Q: The target is a kinase from Clostridia: MRLQTVQDALNQKNIRFEYTEEDGCGSLDFMFRGLKFHVWEYHDGVWGAETNIYEAGRSEDIEGDYEEKIAGEILSWPDMINN

The starting nanobody, numbered sequentially like the target, is: QVQLVESGGGSVQAGGSLRLSCAASGSSVSDLRTGWYRQAPGKQRELVAAILTSGSTTYADFVKGRFTISRDNAKNTVYLQMNSLKPEDTAVYYCKARPLRSLVRTGEYDYWGQGTQVTVSS

This is the structural model for those sequences.
């Protein structure tokens, strides 16, 4: 199972997600505040993820420490336990 | 459907320079993960350089700062500037592109150009 750092961040924030895996690449799909988010790994000569985590309407590639960057953004989100 | 046309290959002496071009149609290069691969006779195809939709670049270790990948969105073209060429750089160079998954309604495969020959003589 891949994207474990991102999954741990989602679990810490009590955000439900769907995990799938194809051709050795992990994919996460989830909802936050009524918006759909994704984290989709790719390996085109370098590991990275396509994600809209910074802006729900804008998907972009992130490489390098992409799990840490994405997890860091998720952990910065408001808690979902209000109400 | 994405189409890719390479140009700029040719023969050059060692130490020389060439610029390869990959003109794309059917999609904006800003929505494509693109890269240059090469295949020498009797060898497997190998990555040379890639440029992601973010504009971030990566290079194979053997490039060692001699090549630069770049993108011109207005011309819908990706370039490979090849400097300090060595005889071991002799190969057919291929452009490859893969669209962002968020922009594809069906599973799409990698798109490849026809290849352009680079020959570096000593």
């Amino acid at each position: 199972m891949r994207l474990q750092t991102v999954q741990d961040a989602l679990n810490q924030k009590n955000i439900r997600f769907e995990y799938t895996e194809e051709d050795g690449c992990g994919s996460l799909d989830f909802m936050f505040r009524g918006l759909k988010f994704h984290v989709w790994e790719y390996h085109d000569g370098v590991w990275g993820a396509e994600t809209n985590i910074y802006e729900a309407g804008r998907s972009e590639d992130i490489e390098g420490d992409y799990e840490e960057k994405i997890a860091g953004e998720i952990l910065s989100w408001p808690d979902m336990i209000n109400n | 459907q994405v189409q890719l046309v390479e140009s700029g290959g040719g023969s050059v002496q060692a130490g020389g320079s060439l610029r390869l071009s990959c003109a794309a149609s059917g999609s904006s290069v800003s929505d494509l993960r693109t890269g240059w691969y090469r295949q020498a006779p009797g060898k497997q195809r190998e990555l040379v350089a890639a440029i992601l939709t973010s504009g971030s670049t990566t290079y194979a270790d053997f490039v060692k700062g001699r090549f630069t990948i770049s993108r011109d969105n207005a011309k819908n073209t990706v370039y490979l500037q090849m400097n300090s060429l060595k005889p071991e750089d002799t190969a057919v160079y291929y452009c490859k592109a893969r669209p962002l998954r968020s922009l594809v309604r069906t599973g799409e495969y990698d798109y490849w150009g026809q290849g352009t020959q680079v020959t570096v003589s000593s």

A: All structures and effects here are computed predictions, with no binding measurements behind them.

Q: Is the L100F mutant worth synthesizing for tighter binding?

A: No, it is predicted to bind worse than the start. In CDR3, Leu100 rests against target Glu50, while the larger phenylalanine also reaches target Ser59, Glu60 and Asp61. These added contacts don't explain the decline.

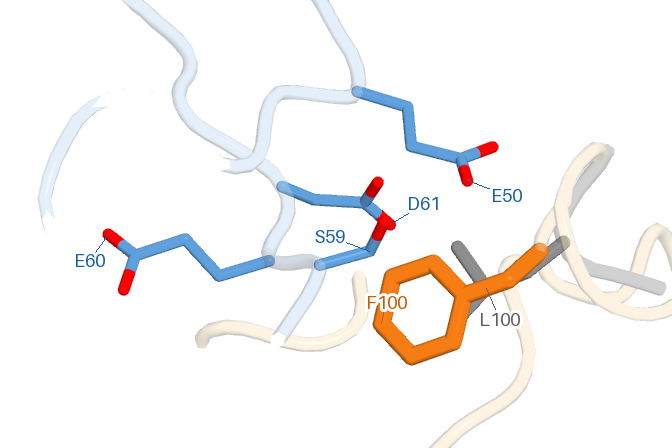
L100F beside target Glu50, Ser59, Glu60 and Asp61, with the old side chain gray, the new one orange and target residues blue. Dashes in these pictures mark polar contacts in a single prediction; only those that persist from model to model count as bonds in the text.

Q: Can S102A be regarded as beneficial for engaging the target?

A: Yes, it is predicted to help, and becomes the running best. CDR3's Ser102 hydrogen-bonds to target Glu50 through both backbone and side chain; alanine keeps only the backbone bond. The hydroxyl may not repay the cost of shedding its water.

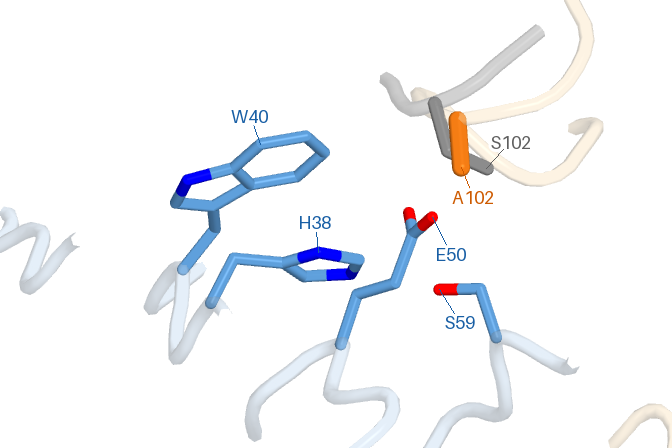
S102A near target His38, Trp40, Glu50 and Ser59.

Q: With L52Y and R101N, would the complex be more or less stable?

A: Far less stable, by prediction. CDR2's Leu52 lies against target Asp61, Ile62 and Glu63, while CDR3's Arg101 meets target Trp40 and has a backbone bond to Glu50. The mutant cannot be placed reliably. Tyrosine may be too bulky, or asparagine too short.

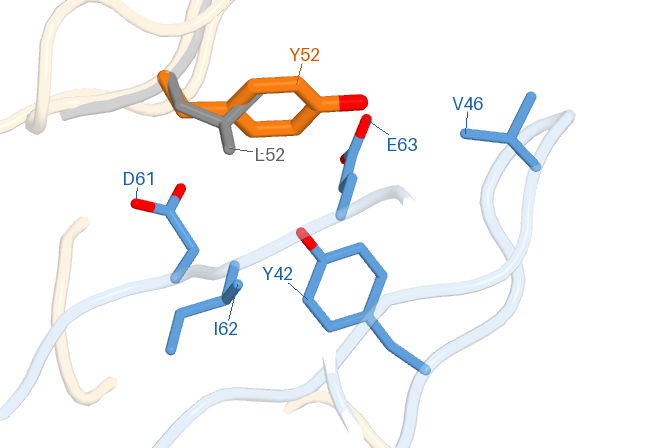
L52Y overlaid on the earlier pose, near target Asp61, Ile62 and Glu63.

Q: Does R105P leave binding unchanged?

A: No, predicted binding goes down. Neither residue at this CDR3 position touches the target consistently, so proline may act by restricting the loop. Elsewhere, binder Arg33 trades its salt bridge with target Glu63 for one with Asp61, and loses its packing and backbone bond with target Asp44.

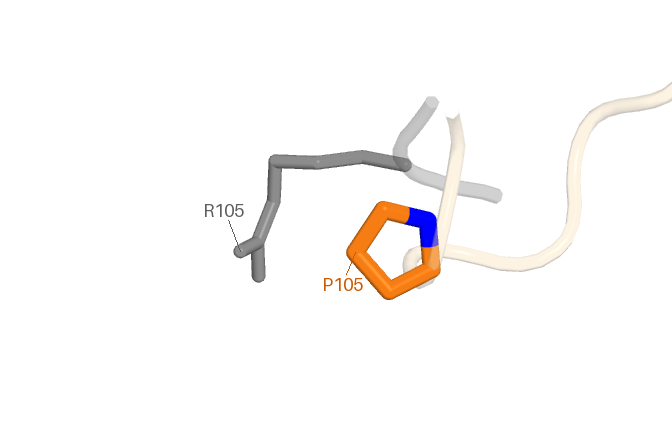
R105P, with no target residue close enough to draw.

Q: Does the nanobody bind better with R33P and L52V?

A: No, it is predicted to bind far worse, with no dependable arrangement. CDR1's Arg33 lies against target Tyr42 and forms salt bridges with Asp44 and Glu63. Proline cannot supply that charge, and valine shortens binder Leu52's reach. Either could be responsible.

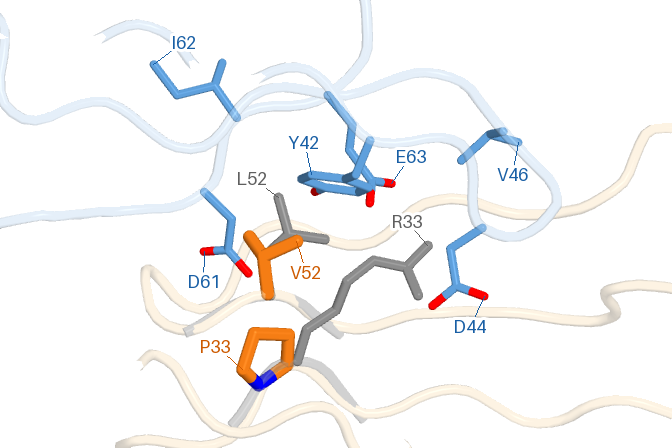
R33P and L52V overlaid on the earlier pose, near target Tyr42, Asp44, Ile62 and Glu63.

Q: Is the mutant with R33K and L100E worth making?

A: No, expected binding is far weaker, and its placement is uncertain. Lysine keeps binder Arg33's charge but lacks its broad hydrogen-bonding head. Glutamate puts a negative charge where binder Leu100 touches target Glu50 and Glu60, so repulsion may contribute.

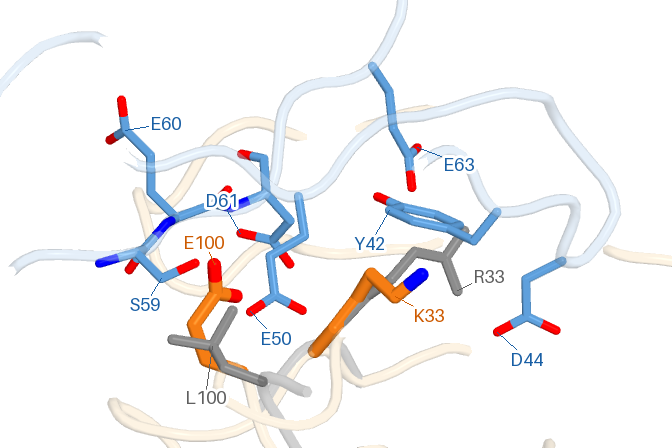
R33K and L100E overlaid on the earlier pose, near target Asp44, Glu50, Glu60 and Glu63.

Q: Can R33K with R101V be considered beneficial?

A: No, the pair is predicted to be highly detrimental, leaving no trustworthy pose. Lysine may not reproduce binder Arg33's bonds to target Asp44 and Glu63, and valine may not reach target Trp40 as binder Arg101 does. Their effects can't be separated.

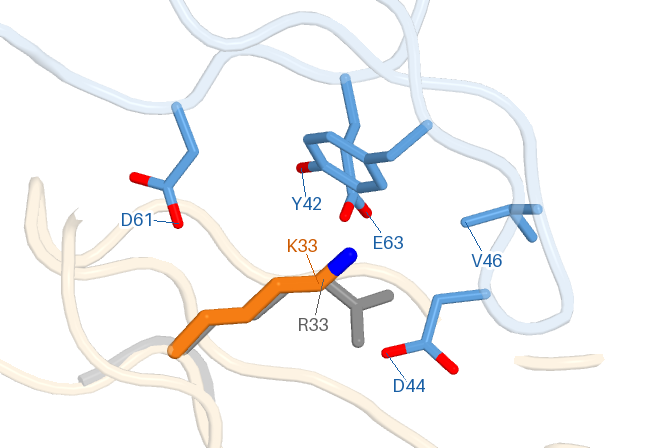
R33K overlaid on the earlier pose, near target Tyr42, Asp44 and Glu63.

Q: Would L100R make the complex more or less stable?

A: Much less stable in the model. Arginine gains a salt bridge to target Asp61 but gives up leucine's contact with Ser59 and Glu60. Binder Arg33 and Tyr37 lose their bonds to target Asp44's backbone, and Arg33 switches from target Glu63 to Asp61. A complementary charge apparently can disturb more than it adds.

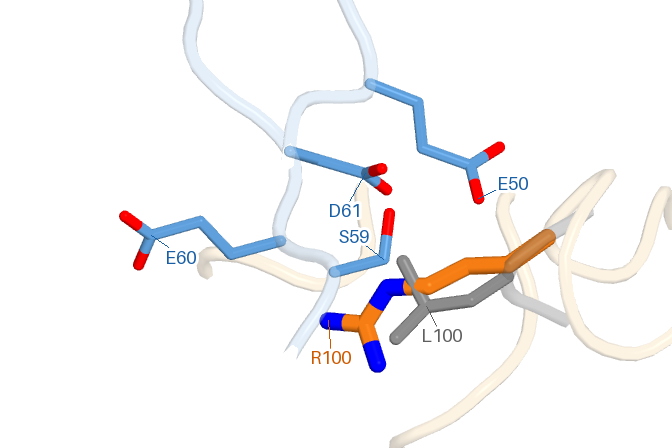
L100R beside target Glu50, Ser59, Glu60 and Asp61.

Q: Do K96F and A102K leave binding unchanged?

A: No, computed binding falls sharply, and no clear pose emerges. Phenylalanine cannot keep the salt bridge from CDR3's Lys96 to target Asp44. Lysine may also crowd the spot where binder Ala102 sits against target Glu50.

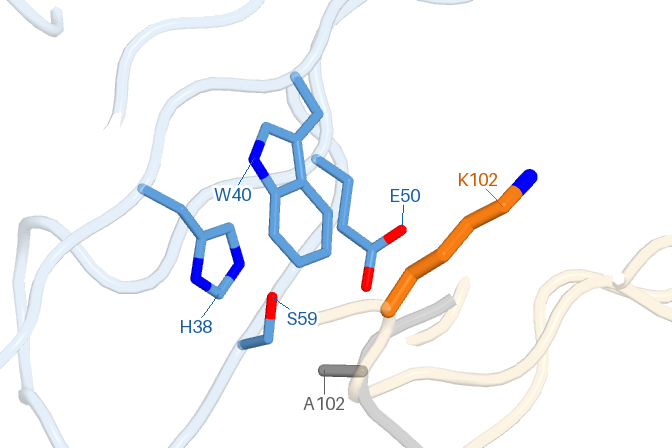
A102K near target His38, Trp40, Glu50 and Ser59.

Q: Is binding better with T53V and P99L?

A: Yes, it is predicted to be better, making this the running best. In CDR2, valine loses Thr53's side-chain bond to target Asp61 but keeps the packing and backbone bond, and binder Ser54 gains a backbone bond there too. CDR3's position 99 has no consistent target contact before or after, though replacing proline may relax the loop. Neither mutation can be credited alone.

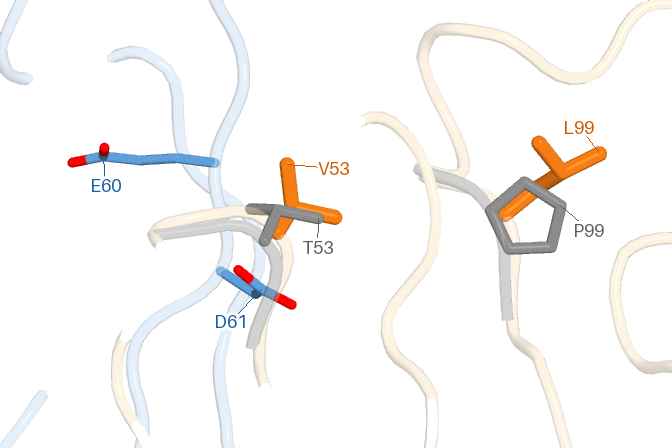
T53V and P99L, with target Glu60 and Asp61.

Q: Is a mutant carrying L100I and R101G worth synthesizing?

A: No, it is expected to bind far worse, and its contacts are uncertain. Glycine removes the binder Arg101 side chain, which leans on target Trp40 and hydrogen-bonds to Ser27. Isoleucine branches closer to the backbone than leucine and may fit differently against target Glu50, Ser59 and Glu60.

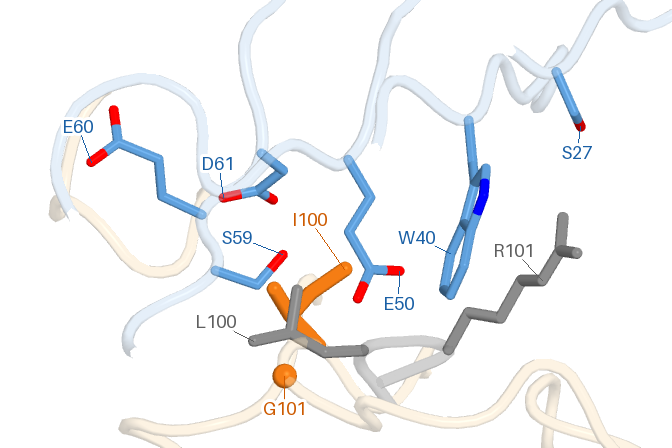
L100I and R101G near target Ser27, Trp40, Glu50 and Glu60.

Q: Do S54R and R101Q benefit engagement of the target?

A: No, they are predicted to harm it greatly. In CDR2, Arg54 gains a salt bridge to target Glu60 but loses serine's backbone bond to Asp61. Binder Gln101 keeps the backbone bond to target Glu50 but lets go of Trp40 and Ser27, and binder Ala102 loses its own bond to Glu50. The new charge pair seemingly cannot compensate.

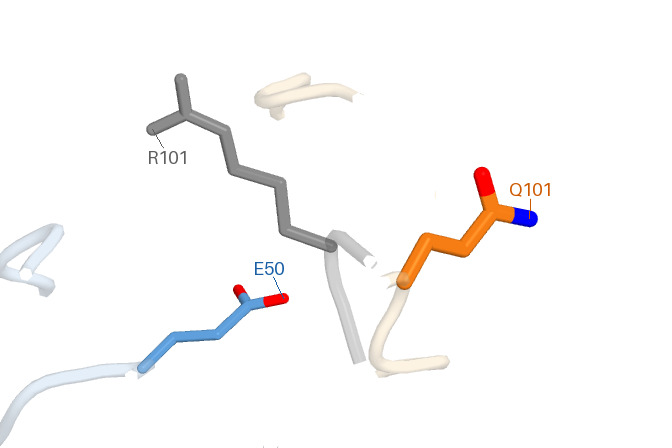
R101Q beside target Glu50, with the old binder overlaid on the new pose.

Q: If S54E goes in, is the complex more or less stable?

A: Less stable, according to the prediction. Binder Ser54's backbone bond to target Asp61 gives way to a glancing contact. Binder Val53 loses its backbone bond too, and Leu52 comes away from target Asp61 and Ile62. Like charges probably push CDR2 off this acidic strand.

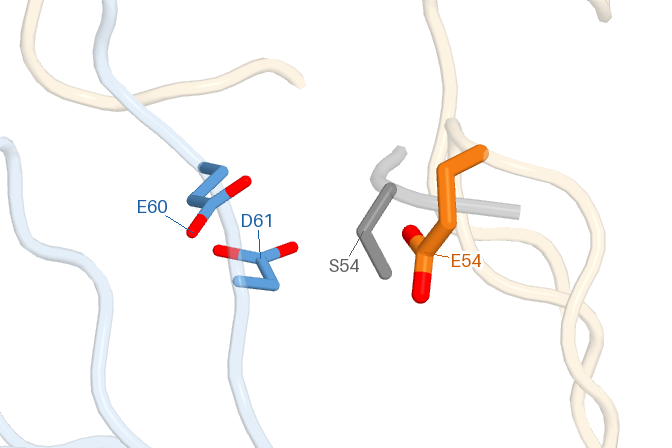
S54E beside target Glu60 and Asp61.

Q: Does binding stay the same with T58K and R98G?

A: No, modelled binding drops steeply, with no reliable placement. CDR2's Thr58 touches target Val46 and hydrogen-bonds to Glu63, while CDR3's Arg98 lies against target Tyr42. Lysine may be too long for the first site, and glycine leaves no side chain for the second.

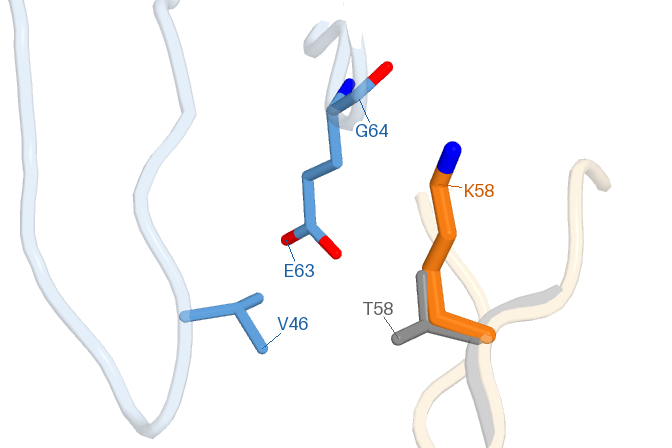
T58K overlaid on the earlier pose, near target Val46, Glu63 and Gly64.

Q: Does the nanobody bind better with L52F and L100V?

A: No, predicted binding is far worse, and the pose is unresolved. The two binder leucines together cover target Glu50 and the stretch from Ser59 to Glu63. Both replacements remain hydrophobic, which suggests that shape matters at one or both sites.

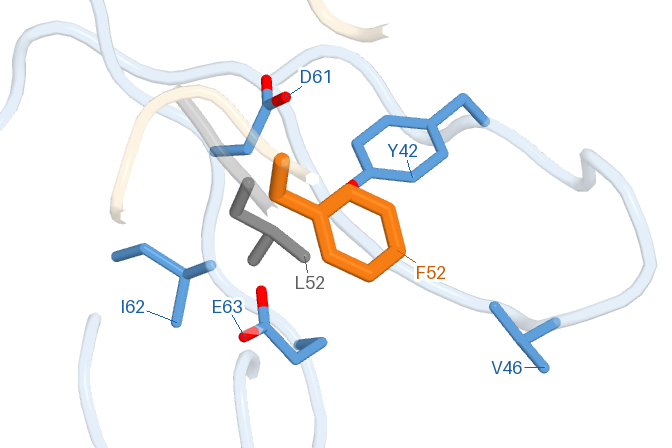
L52F near target Tyr42, Val46, Asp61, Ile62 and Glu63.

Q: Is L32I with L100F worth making for tighter binding?

A: Yes, likely so: predicted binding improves, and this becomes the running best. Binder Phe100 adds target Asp61 to leucine's contacts, and binder Ala102 now meets target Trp40. CDR1's position 32 makes no lasting target contact either way. Since L100F alone hurts the starting design, its value may depend on Ile32 or the mutations already retained.

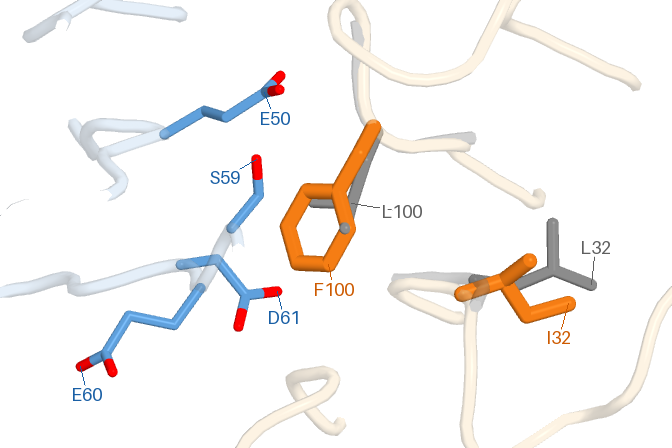
L100F and L32I, with target Glu50, Ser59, Glu60 and Asp61.

Q: Can R101Y be regarded as beneficial?

A: No, it is predicted to be very detrimental, with no convincing pose. This mutation isolates binder Arg101, which contacts target Ser27, Trp40 and Glu50. A rigid, neutral ring apparently cannot replace its flexible reach and charged, hydrogen-bonding tip.

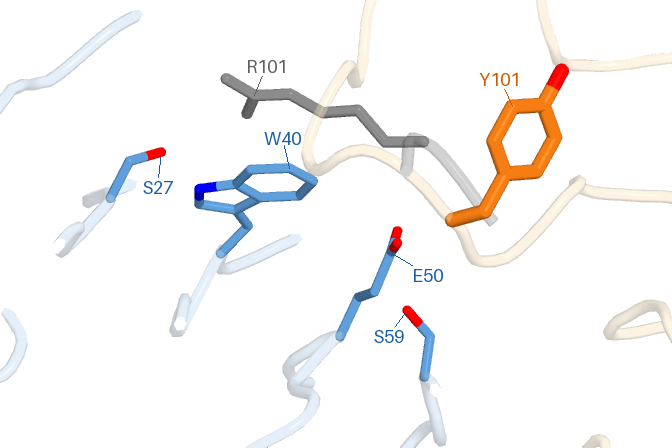
R101Y overlaid on the earlier pose, near target Ser27, Trp40 and Glu50.

Q: Would the complex be more or less stable with A102H?

A: Less stable, as computed. Histidine keeps alanine's contacts with target Trp40 and Glu50 and adds hydrogen bonds to Glu50 and Ser59. The contacts alone don't account for the loss; burying a larger polar group may cost more than those bonds return.

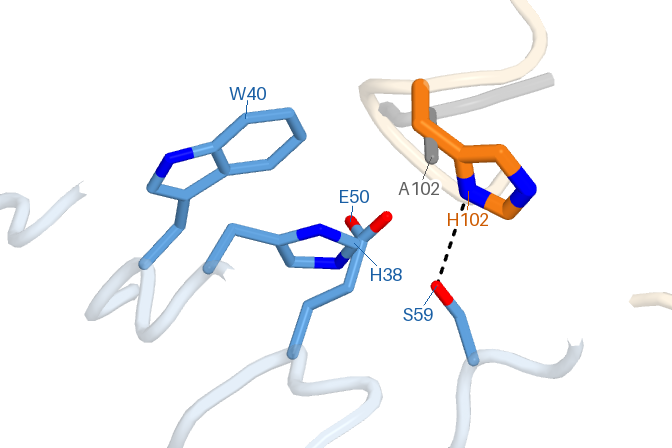
A102H near target His38, Trp40, Glu50 and Ser59.

Q: Which design is best overall?

A: The one carrying L32I, T53V, P99L, L100F and S102A, which has a confidently modelled interface and far better predicted binding than the start: QVQLVESGGGSVQAGGSLRLSCAASGSSVSDIRTGWYRQAPGKQRELVAAILVSGSTTYADFVKGRFTISRDNAKNTVYLQMNSLKPEDTAVYYCKARLFRALVRTGEYDYWGQGTQVTVSS

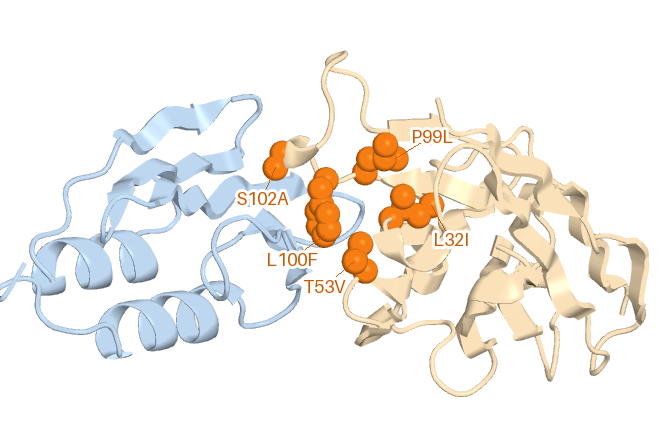
The final complex, with the target pale blue, the binder pale orange and side chains that differ from the start as orange spheres.

Q: What does this target want from a binder?

A: The predictions favor precisely placed positive charges: binder Arg33 against target Asp44 and Glu63, and binder Lys96 against Asp44, supported by hydrogen bonds from framework Tyr37. They favor binder Arg101 beside target Trp40 and Ser27, and retain binder Leu52, Thr58 and Arg98 for packing. Of these, only Arg101 is mutated alone, so its case is clearest.

They also favor small, nonpolar alanine at binder position 102, a hydrophobic residue at 100 (phenylalanine in the final context), and backbone bonds from binder Val53 and Ser54 to target Asp61. They disfavor binder glutamate at 54, arginine at 100, histidine at 102, proline at 105 and replacing Arg101. Even on this acidic surface, an extra salt bridge or hydrogen bond is no assurance of better predicted binding.